Minibinder against a RimI-like acetylase: substitutions at the interface

The target is a ribosomal protein S18 acetylase RimI-like enzyme from Pseudomonadota, and the sequence used may be one domain of it. Enzymes of the RimI type transfer an acetyl group to the N-terminus of ribosomal protein S18. Every structure described here, and every gain, loss or tie, is a computer estimate and not a laboratory measurement.

Target sequence: MTLSTLHIRDAGAADEAFFASLYRSTRDDLLALPADPSVIDGLIAMQHRLQVAGYRNSYPQAVYQVLERDGVAVGRLVTAAADGVIRVVDIAVLPSARRTGLAVDVLRRLQAQAAGARHAVALSVRQDNVAARHLYEALGFAVDSEDTMRLELHWRAQTGVQPPADSSWADT

The binder is a 66-residue minibinder, two helices followed by a short C-terminal tail.

Starting binder sequence: MTELQKEQLKYIPILEDLLKRLQEEHKKSKGKKNIKQLERDIKVTKDVIIEIKMYLAGEIPPHNKN

Computed backbone of the complex, before any changes:
């Protein structure tokens, strides 16, 4: 198993087609529905436009970044920083790059950034998204609050605790 | 009403009709091989209707798919 270098860069207008393709790749659930393919394609495109408008309205200061592996765009990270908190608004990865540790790598980098600035990292996850909840718990996120639909999670570095060293492969 | 809101309202009856058809098929399919797929399709259809209605109400659905 070979680790690839993850690079994170700011998004630009040239990335809009990639973001549309990425959004579609997260909606295999809709693509599987037994309905007219043109209706499903229109629905997916509409849902993507709704997400764009919703993020702009709720997080006007959000930063959009492209996740690259070996020079190829494979995901997107949307964050909003305010009041000592880095909020992960959304993280999405192409199917071909899933289960390769990419999302963990991104979240660990955000945790390191937050620790250096004495900020928290926050996000929302659906109650029924068991896999994502397990991932966040393993990364040390804790529940702030909940309702019937979602958990609000946070992470903060413990005072005086350093991030793990890079050379953990050799530790005995 | 914005053009995007008009499009949202167009999809609600289409999705509600699909949901009704899936639920009728589910009733007929007790004990059959495809019942798990029908249950997933029913859940997905319900969820997207809720998502559209949340957006119409000015809300953002929680949508993290890691």
């Amino acid at each position: 198993m070979t680790l690839s270098t993850l690079h994170i860069r700011d998004a630009g207008a040239a990335d809009e087609a990639f973001f549309a393709s990425l959004y579609r790749s997260t909606r295999d659930d809709l693509l599987a529905l037994p309905a007219d393919p043109s209706v499903i394609d229109g629905l997916i495109a509409m849902q993507h436009r709704l997400q764009v408008a919703g993020y702009r309205n709720s997080y006007p200061q959000a930063v959009y970044q492209v996740l690259e592996r070996d020079g190829v765009a494979v995901g997107r990270l949307v964050t909003a920083a305010a009041d000592g908190v880095i909020r992960v608004v959304d993280i999405a990865v192409l199917p071909s790059a899933r289960r390769t540790g990419l999302a963990v790598d991104v979240l660990r980098r955000l945790q390191a950034q937050a620790a250096g600035a004495r900020h928290a990292v926050a996000l929302s996850v659906r109650q029924d998204n068991v896999a994502a909840r397990h991932l966040y718990e393993a990364l040390g996120f804790a529940v702030d609050s909940e309702d019937t639909m979602r958990l609000e999670l946070h992470w903060r570095a413990q005072t005086g605790v350093q991030p793990p060293a890079d050379s953990s492969w050799a530790d005995t | 009403m914005t053009e995007l809101q008009k499009e949202q309202l167009k999809y609600i009856p289409i999705l509600e009709d699909l949901l009704k058809r899936l639920q009728e098929e589910h009733k007929k399919s007790k004990g059959k091989k495809n019942i798990k797929q029908l249950e997933r399709d029913i859940k997905v259809t319900k969820d997207v209707i809720i998502e559209i209605k949340m957006y119409l109400a000015g809300e953002i659905p929680p949508h993290n798919k890691n």

In the starting model, helix 1 of the binder lies along a target helix. Binder L4, E7, Q8 and Y11 meet target M46, R49 and L50, and Y11 also reaches V39, G42 and L43. Further along, L15 touches target L43, L18 touches L33 and L22 touches P34. Helix 2 mixes charge and grease: K43 pairs with target D128, D47 with R126 and E51 with R27, while V44, V48, I52 and Y55 rest on nonpolar target side chains. In the tail, I60 sits by target G54, Y55 and S58, P62 by R126 and R150, and K65 pairs with D29. Each mutant below is made from the best design so far and compared with it.

The first mutant carries E to D at position 7 and K to L at position 43. E7, on helix 1, touches target M46 and pairs with R49; K43, on helix 2, pairs with target D128 but also sits near the like-charged R126. The mutant ranks about the same, so the starting design stays. D7 keeps the salt bridge to R49 but loses M46, and L43 finds no lasting partner. The binder moves a little, and its tail gains hydrogen bonds to V89, R126 and R150, which may offset the lost charge pairs.

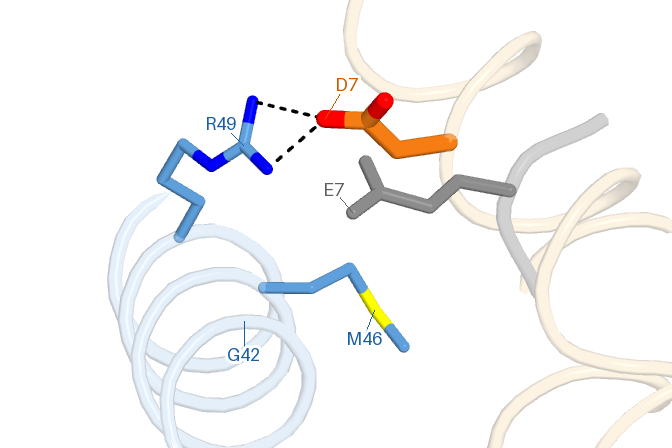
E7D beside target residues G42, M46 and R49, with the old side chain in gray, the new one in orange and the target in blue. Here and below, any dashes link polar atoms that lie close in one sampled model; the discussion ignores those that don't recur across predictions.

The next mutant combines D to H at position 41 with I to N at position 60. D41, on helix 2, lies against target L33, and I60, in the tail, against G54, Y55 and S58. There is no real change in rank, and the starting design is kept. H41 touches L33 and P34 and bonds to the backbone of A32, while N60 hydrogen-bonds to S58 and to the backbone of G54. A plausible reading is that polar contacts at position 60 stand in for the greasy ones that are lost.

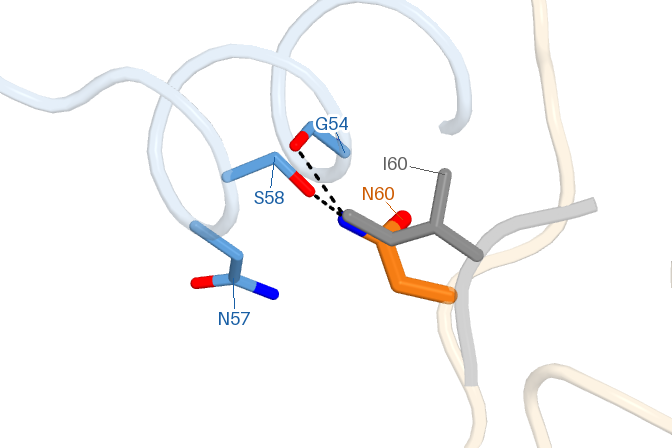
I60N near target residues G54, N57 and S58, with the old binder laid onto the new pose.

Another mutant has E to S at position 7 and E to D at position 51. E7 again holds M46 and R49 of the target; E51, on helix 2, pairs with target R27 and bonds to Q47. This one ties with the best design so far, which is unchanged. S7 only grazes M46 and R49, and D51 loses both of its partners, probably because its side chain is shorter. The binder shifts, and N66 in the tail gains backbone hydrogen bonds to target R126 and N129.

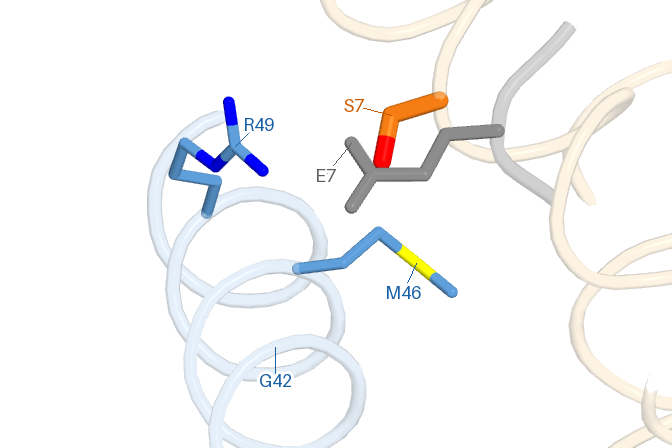
E7S beside target residues G42, M46 and R49.

Two helix 2 substitutions come next: Q to D at position 37, where Q37 makes only slight contact with target A32, and D to M at position 41, where D41 touches L33. Rank stays level, and the best design so far does not change. D37 has no lasting contact. M41 covers both L33 and P34, as expected of a longer, nonpolar side chain, but binder Y11 and V48 each lose a contact elsewhere.

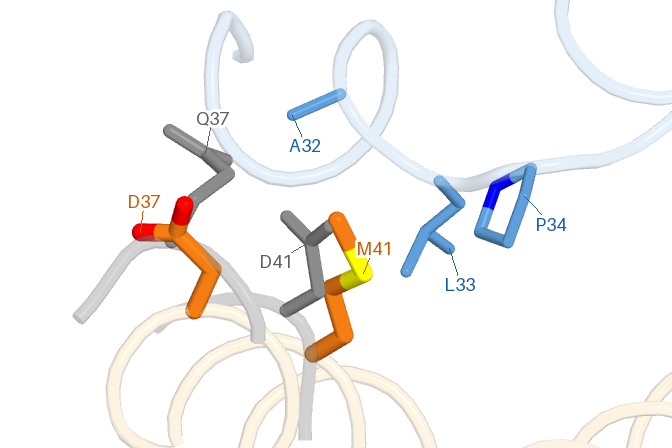
Q37D and D41M near target residues A32, L33 and P34.

The following mutant pairs E to L at position 7 with L to W at position 15, both on helix 1. E7 touches target M46 and R49, and L15 sits on L43. The mutant ranks worse and is dropped. W15 spreads over L30, L33 and L43, yet Y11 loses its contacts with V39 and Q8 loses M46, while L7 only grazes R49. The bulk of tryptophan may disturb its neighbors on the helix, though the pair leaves the blame unsettled.

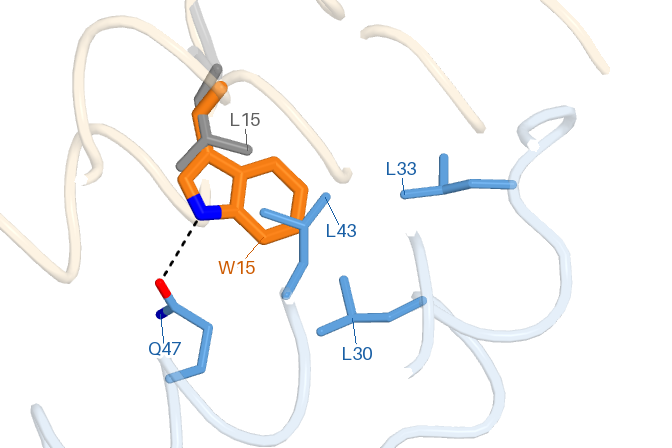
L15W among target residues L30, L33, L43 and Q47, with the old binder laid onto the new pose.

In the next mutant, L becomes D at position 4 and I becomes H at position 60. L4, near the start of helix 1, rests on target R49 and L50; I60 lies by G54, Y55 and S58. The two designs rank about equally, so nothing is carried forward. D4 gives up L50 but forms a salt bridge with R49, a natural match of opposite charges. H60 moves over to N57, and the neighboring H63 picks up L50 and Q51.

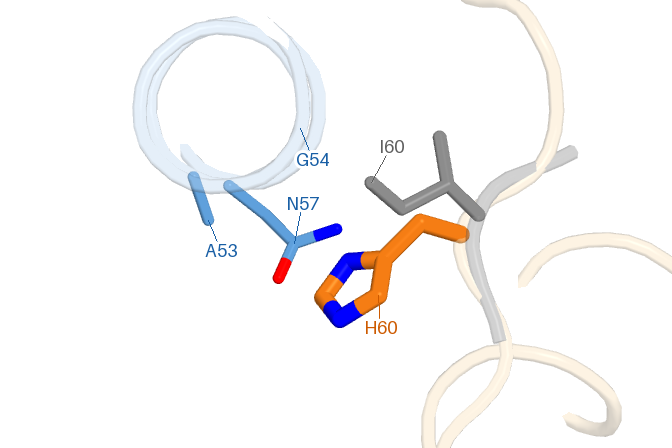
I60H near target residues A53, G54 and N57, with the old binder laid onto the new pose.

E to K at position 51 and Y to H at position 55 follow, both on helix 2. E51 pairs with target R27 and bonds to Q47, and Y55 covers L50. The mutant neither gains nor loses rank, and the best design so far stands. H55, still aromatic, keeps L50. K51 just grazes Q47, having swapped an attractive charge near R27 for a like one. The contacts do not explain why this costs nothing, particularly as D47 also loses its salt bridge to R126.

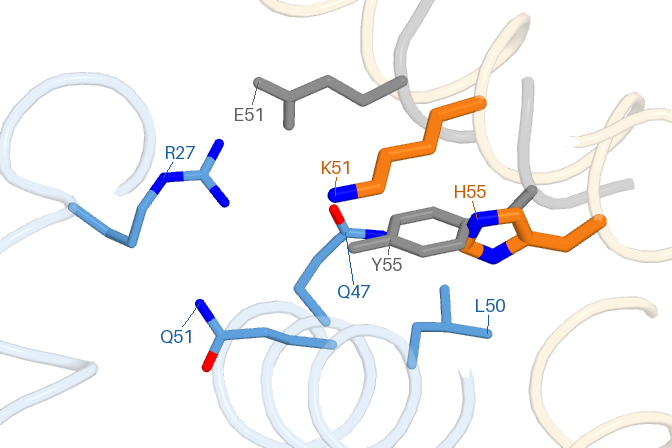
E51K and Y55H near target residues R27, Q47, L50 and Q51.

Next, E to L at position 51 is joined by I to R at position 52. E51 has its salt bridge to target R27 and its bond to Q47, and the adjacent I52 sits on M46. This mutant falls behind, ranking worse, and is not kept. L51 has no lasting contact, and R52 leaves M46 for L50. Putting a charged side chain where a nonpolar one met methionine is a likely cost, but the two substitutions are not separated.

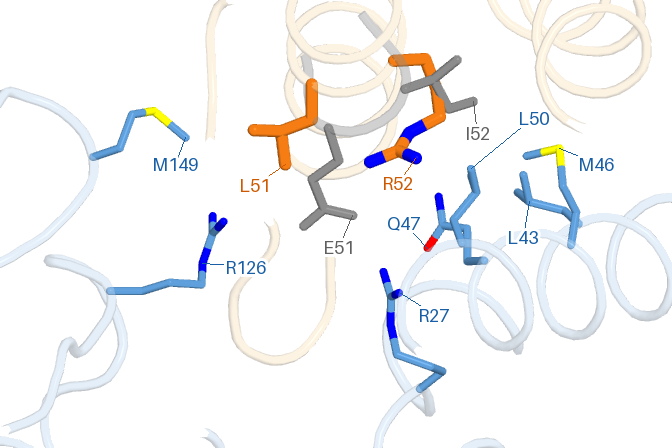
E51L and I52R among target residues R27, L43, M46, Q47, L50, R126 and M149.

The next mutant sits entirely on helix 1, with L to F at position 4 and E to D at position 7. L4 touches target R49 and L50; E7 touches M46 and pairs with R49. Its rank is not meaningfully different, and the best design so far remains. F4 adds M46 to its contacts, as a larger aromatic ring can, while D7 only grazes M46 and R49. Y11 loses V39 and K43 loses its salt bridge to D128, so gains and losses appear to balance.

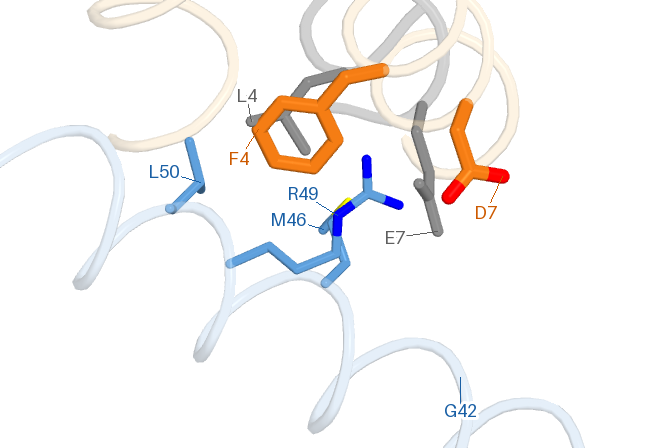
L4F and E7D beside target residues G42, M46, R49 and L50.

E to Q at position 51 is then combined with N to L at position 64. E51 holds target R27 and Q47, and N64, in the tail, makes a backbone hydrogen bond to N129. The outcome is another tie, with no replacement. Q51, lacking the charge, loses R27 and only grazes Q47. L64 turns to the nonpolar L50 instead of N129, while Q8 loses that same leucine, so one contact may simply replace another.

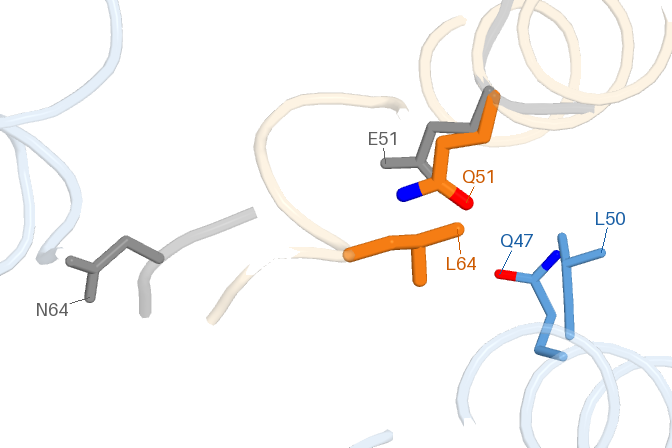
E51Q and N64L near target residues Q47 and L50, with the old binder laid onto the new pose.

Then come V to I at position 48 and K to N at position 65. V48, on helix 2, rests on target L30 and L43; K65, in the tail, pairs with D29 but sits close to the like-charged R27. The mutant ranks on a par with the best design so far, which stays in place. I48 slips off both leucines and only grazes R27 and Q47. N65 hydrogen-bonds to T26 and D90 and also touches A92, polar gains that may make up for the losses on helix 2.

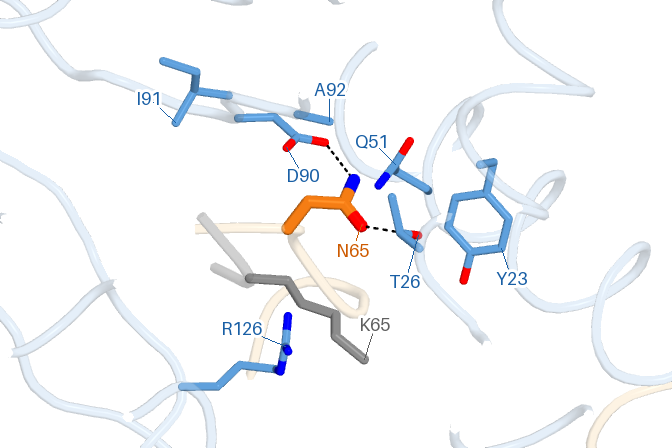
K65N among target residues Y23, T26, Q51, D90, I91, A92 and R126.

Two tryptophans on helix 1 make the next mutant: Y to W at position 11 and L to W at position 15. Y11 hydrogen-bonds to the backbone of target V39 and L43 and lies against V39, G42, L43 and M46; L15 rests on L43. The mutant ranks far worse and is discarded. W11 keeps G42, L43 and M46 but loses V39 and both hydrogen bonds, which the tyrosine hydroxyl had made possible. W15 gains L30, which evidently does not compensate. The shares of the two cannot be told apart.

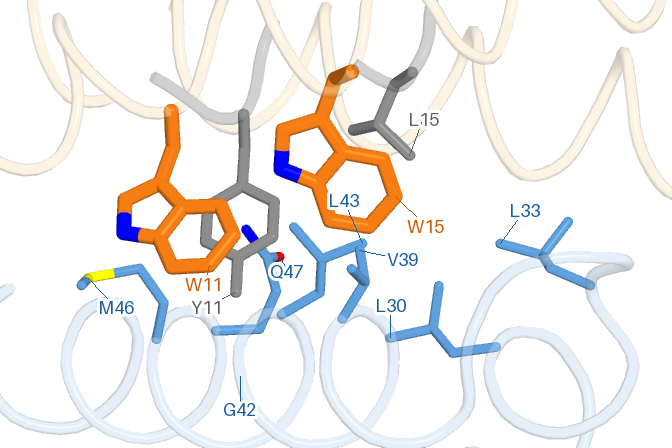
Y11W and L15W among target residues L30, L33, V39, G42, L43, M46 and Q47.

A conservative mutant follows, with I to V at position 14 and I to L at position 52. I14, on helix 1, makes only slight contact with target V39, and I52 sits on M46. Rank holds steady, and the best design so far is retained. V14 still grazes V39 and L52 still covers M46, as might be expected when one nonpolar side chain replaces another.

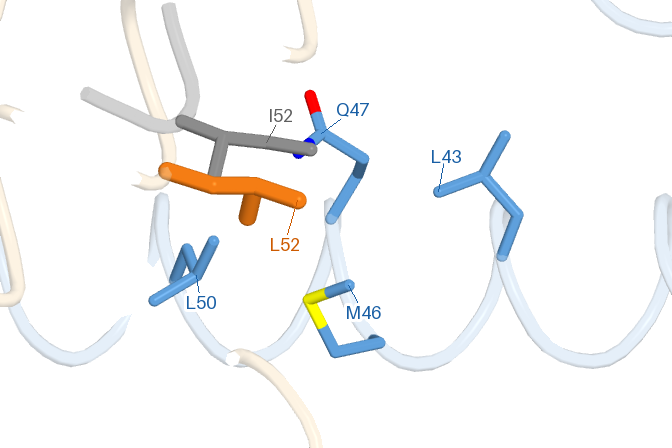
I52L near target residues L43, M46, Q47 and L50.

The next mutant has E to L at position 7 and D to E at position 41. E7 touches target M46 and pairs with R49; D41 touches L33. This mutant ranks better and becomes the best design so far, so L7 and E41 are carried forward. L7 gives up the salt bridge but stays on M46, a nonpolar match that may help. E41 reaches P34 as well as L33, and I60 gains a backbone hydrogen bond to R150. Which substitution matters more is unknown.

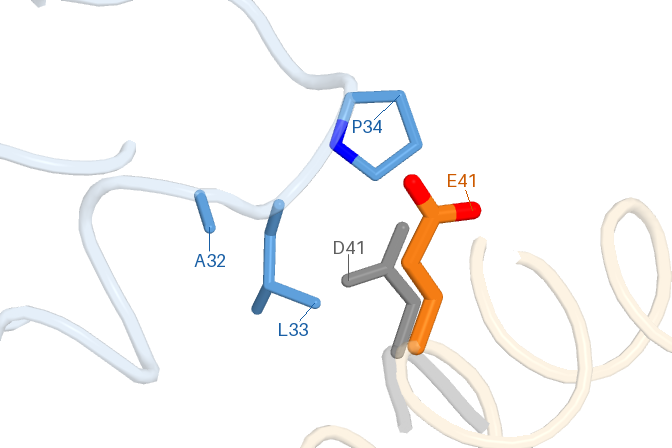
D41E near target residues A32, L33 and P34.

On this new background come I to M at position 14 and K to M at position 65. I14 grazes target V39, and K65 now makes only slight contact with T26 and N129. The mutant comes out level, so the design with L7 and E41 stays. M14 settles on V39, and M65 lies against I91 and Y136 with a backbone hydrogen bond to N129. These look like gains, and the contacts do not show why the rank fails to move.

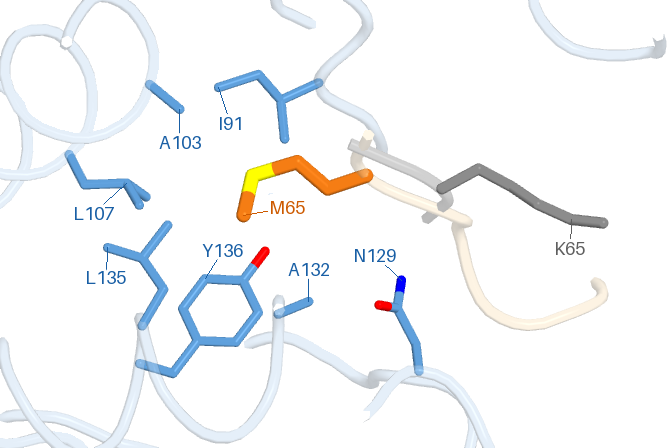
K65M among target residues I91, A103, L107, N129, A132, L135 and Y136.

Next are P to A at position 13 and N to L at position 66. P13, on helix 1, has no lasting target contact, and N66, the last residue, only grazes I91, N129 and A132. The mutant ranks better and takes over as the best design so far, with A13 and L66 carried forward. L66 now lies among I91, A103, A132, L135 and Y136, a mostly nonpolar setting that suits leucine. A13 still touches nothing, so L66 is the likelier source of the gain, though neither was tried alone.

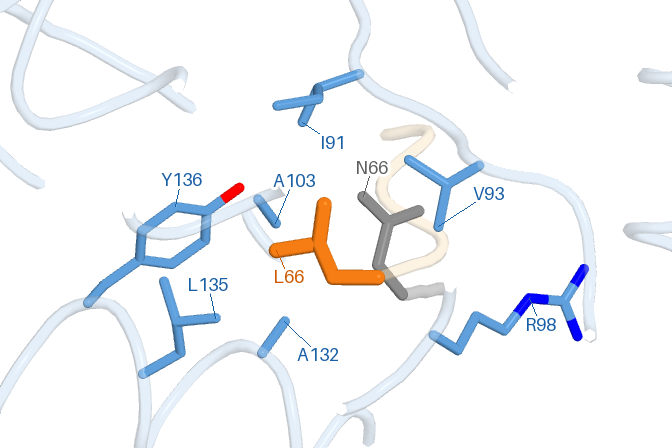
N66L among target residues I91, V93, R98, A103, A132, L135 and Y136.

The last mutant changes the tail, with I to E at position 60 and P to S at position 62. I60 touches target G54, Y55 and S58; P62 touches S124, V125, R126 and R150. It ranks about the same, and the best design so far is not replaced. E60 keeps G54 and Y55 and hydrogen-bonds to S58, and S62 hydrogen-bonds to S124 but loses both arginines. H63 also loses its backbone pairing with I91, so the new polar contacts may only balance the losses.

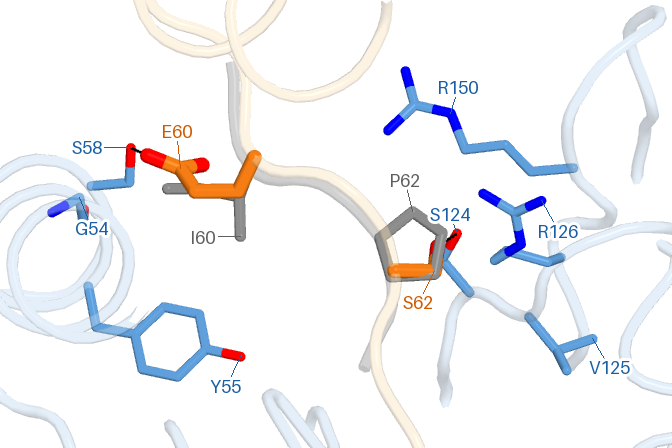
I60E and P62S among target residues G54, Y55, S58, S124, V125, R126 and R150.

The overall best is therefore the design with E7L, P13A, D41E and N66L, which ranks far better than the start.

Final binder sequence: MTELQKLQLKYIAILEDLLKRLQEEHKKSKGKKNIKQLEREIKVTKDVIIEIKMYLAGEIPPHNKL

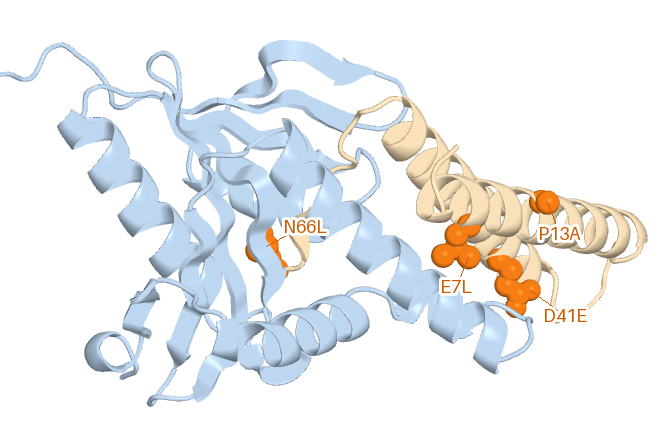
The whole final complex, with the target in pale blue, the binder in pale orange and the side chains that differ from the start as orange spheres.

The prediction is confident about how this design sits, but whether it binds is unknown. What the predictions favor is a nonpolar face on helix 1. Y11 combines ring contacts with hydrogen bonds to the backbone of target V39 and L43, and L15 fits against L43. Both mutants with tryptophan at position 15 lose rank, so extra bulk there is best avoided; tryptophan at 11 was tried only alongside it. Leucine at position 7, facing M46, belongs to a winning pair, but it also appears in a losing one with W15, so its benefit is provisional.

On helix 2, position 52 favors a nonpolar side chain against M46: leucine holds rank, whereas arginine, tried together with L51, does not. The charged residues K43, D47 and E51 match target D128, R126 and R27, but these pairs seem less critical than they look. Mutants with L43, or with D, K or Q at position 51, all hold their rank.

In the tail, position 66 calls for a nonpolar side chain to fill the space among target I91, A103, A132, L135 and Y136, and leucine does this in the final design. Position 60 accepts isoleucine, asparagine, histidine or glutamate with little predicted effect, and position 65 is similarly tolerant of asparagine and methionine. In short, this target favors well-fitted nonpolar contacts at 15, 52 and 66 and a tyrosine at 11. It gives little reward for new polar contacts at the edge, and oversized rings at 15 or a charge at 52 are the things to avoid.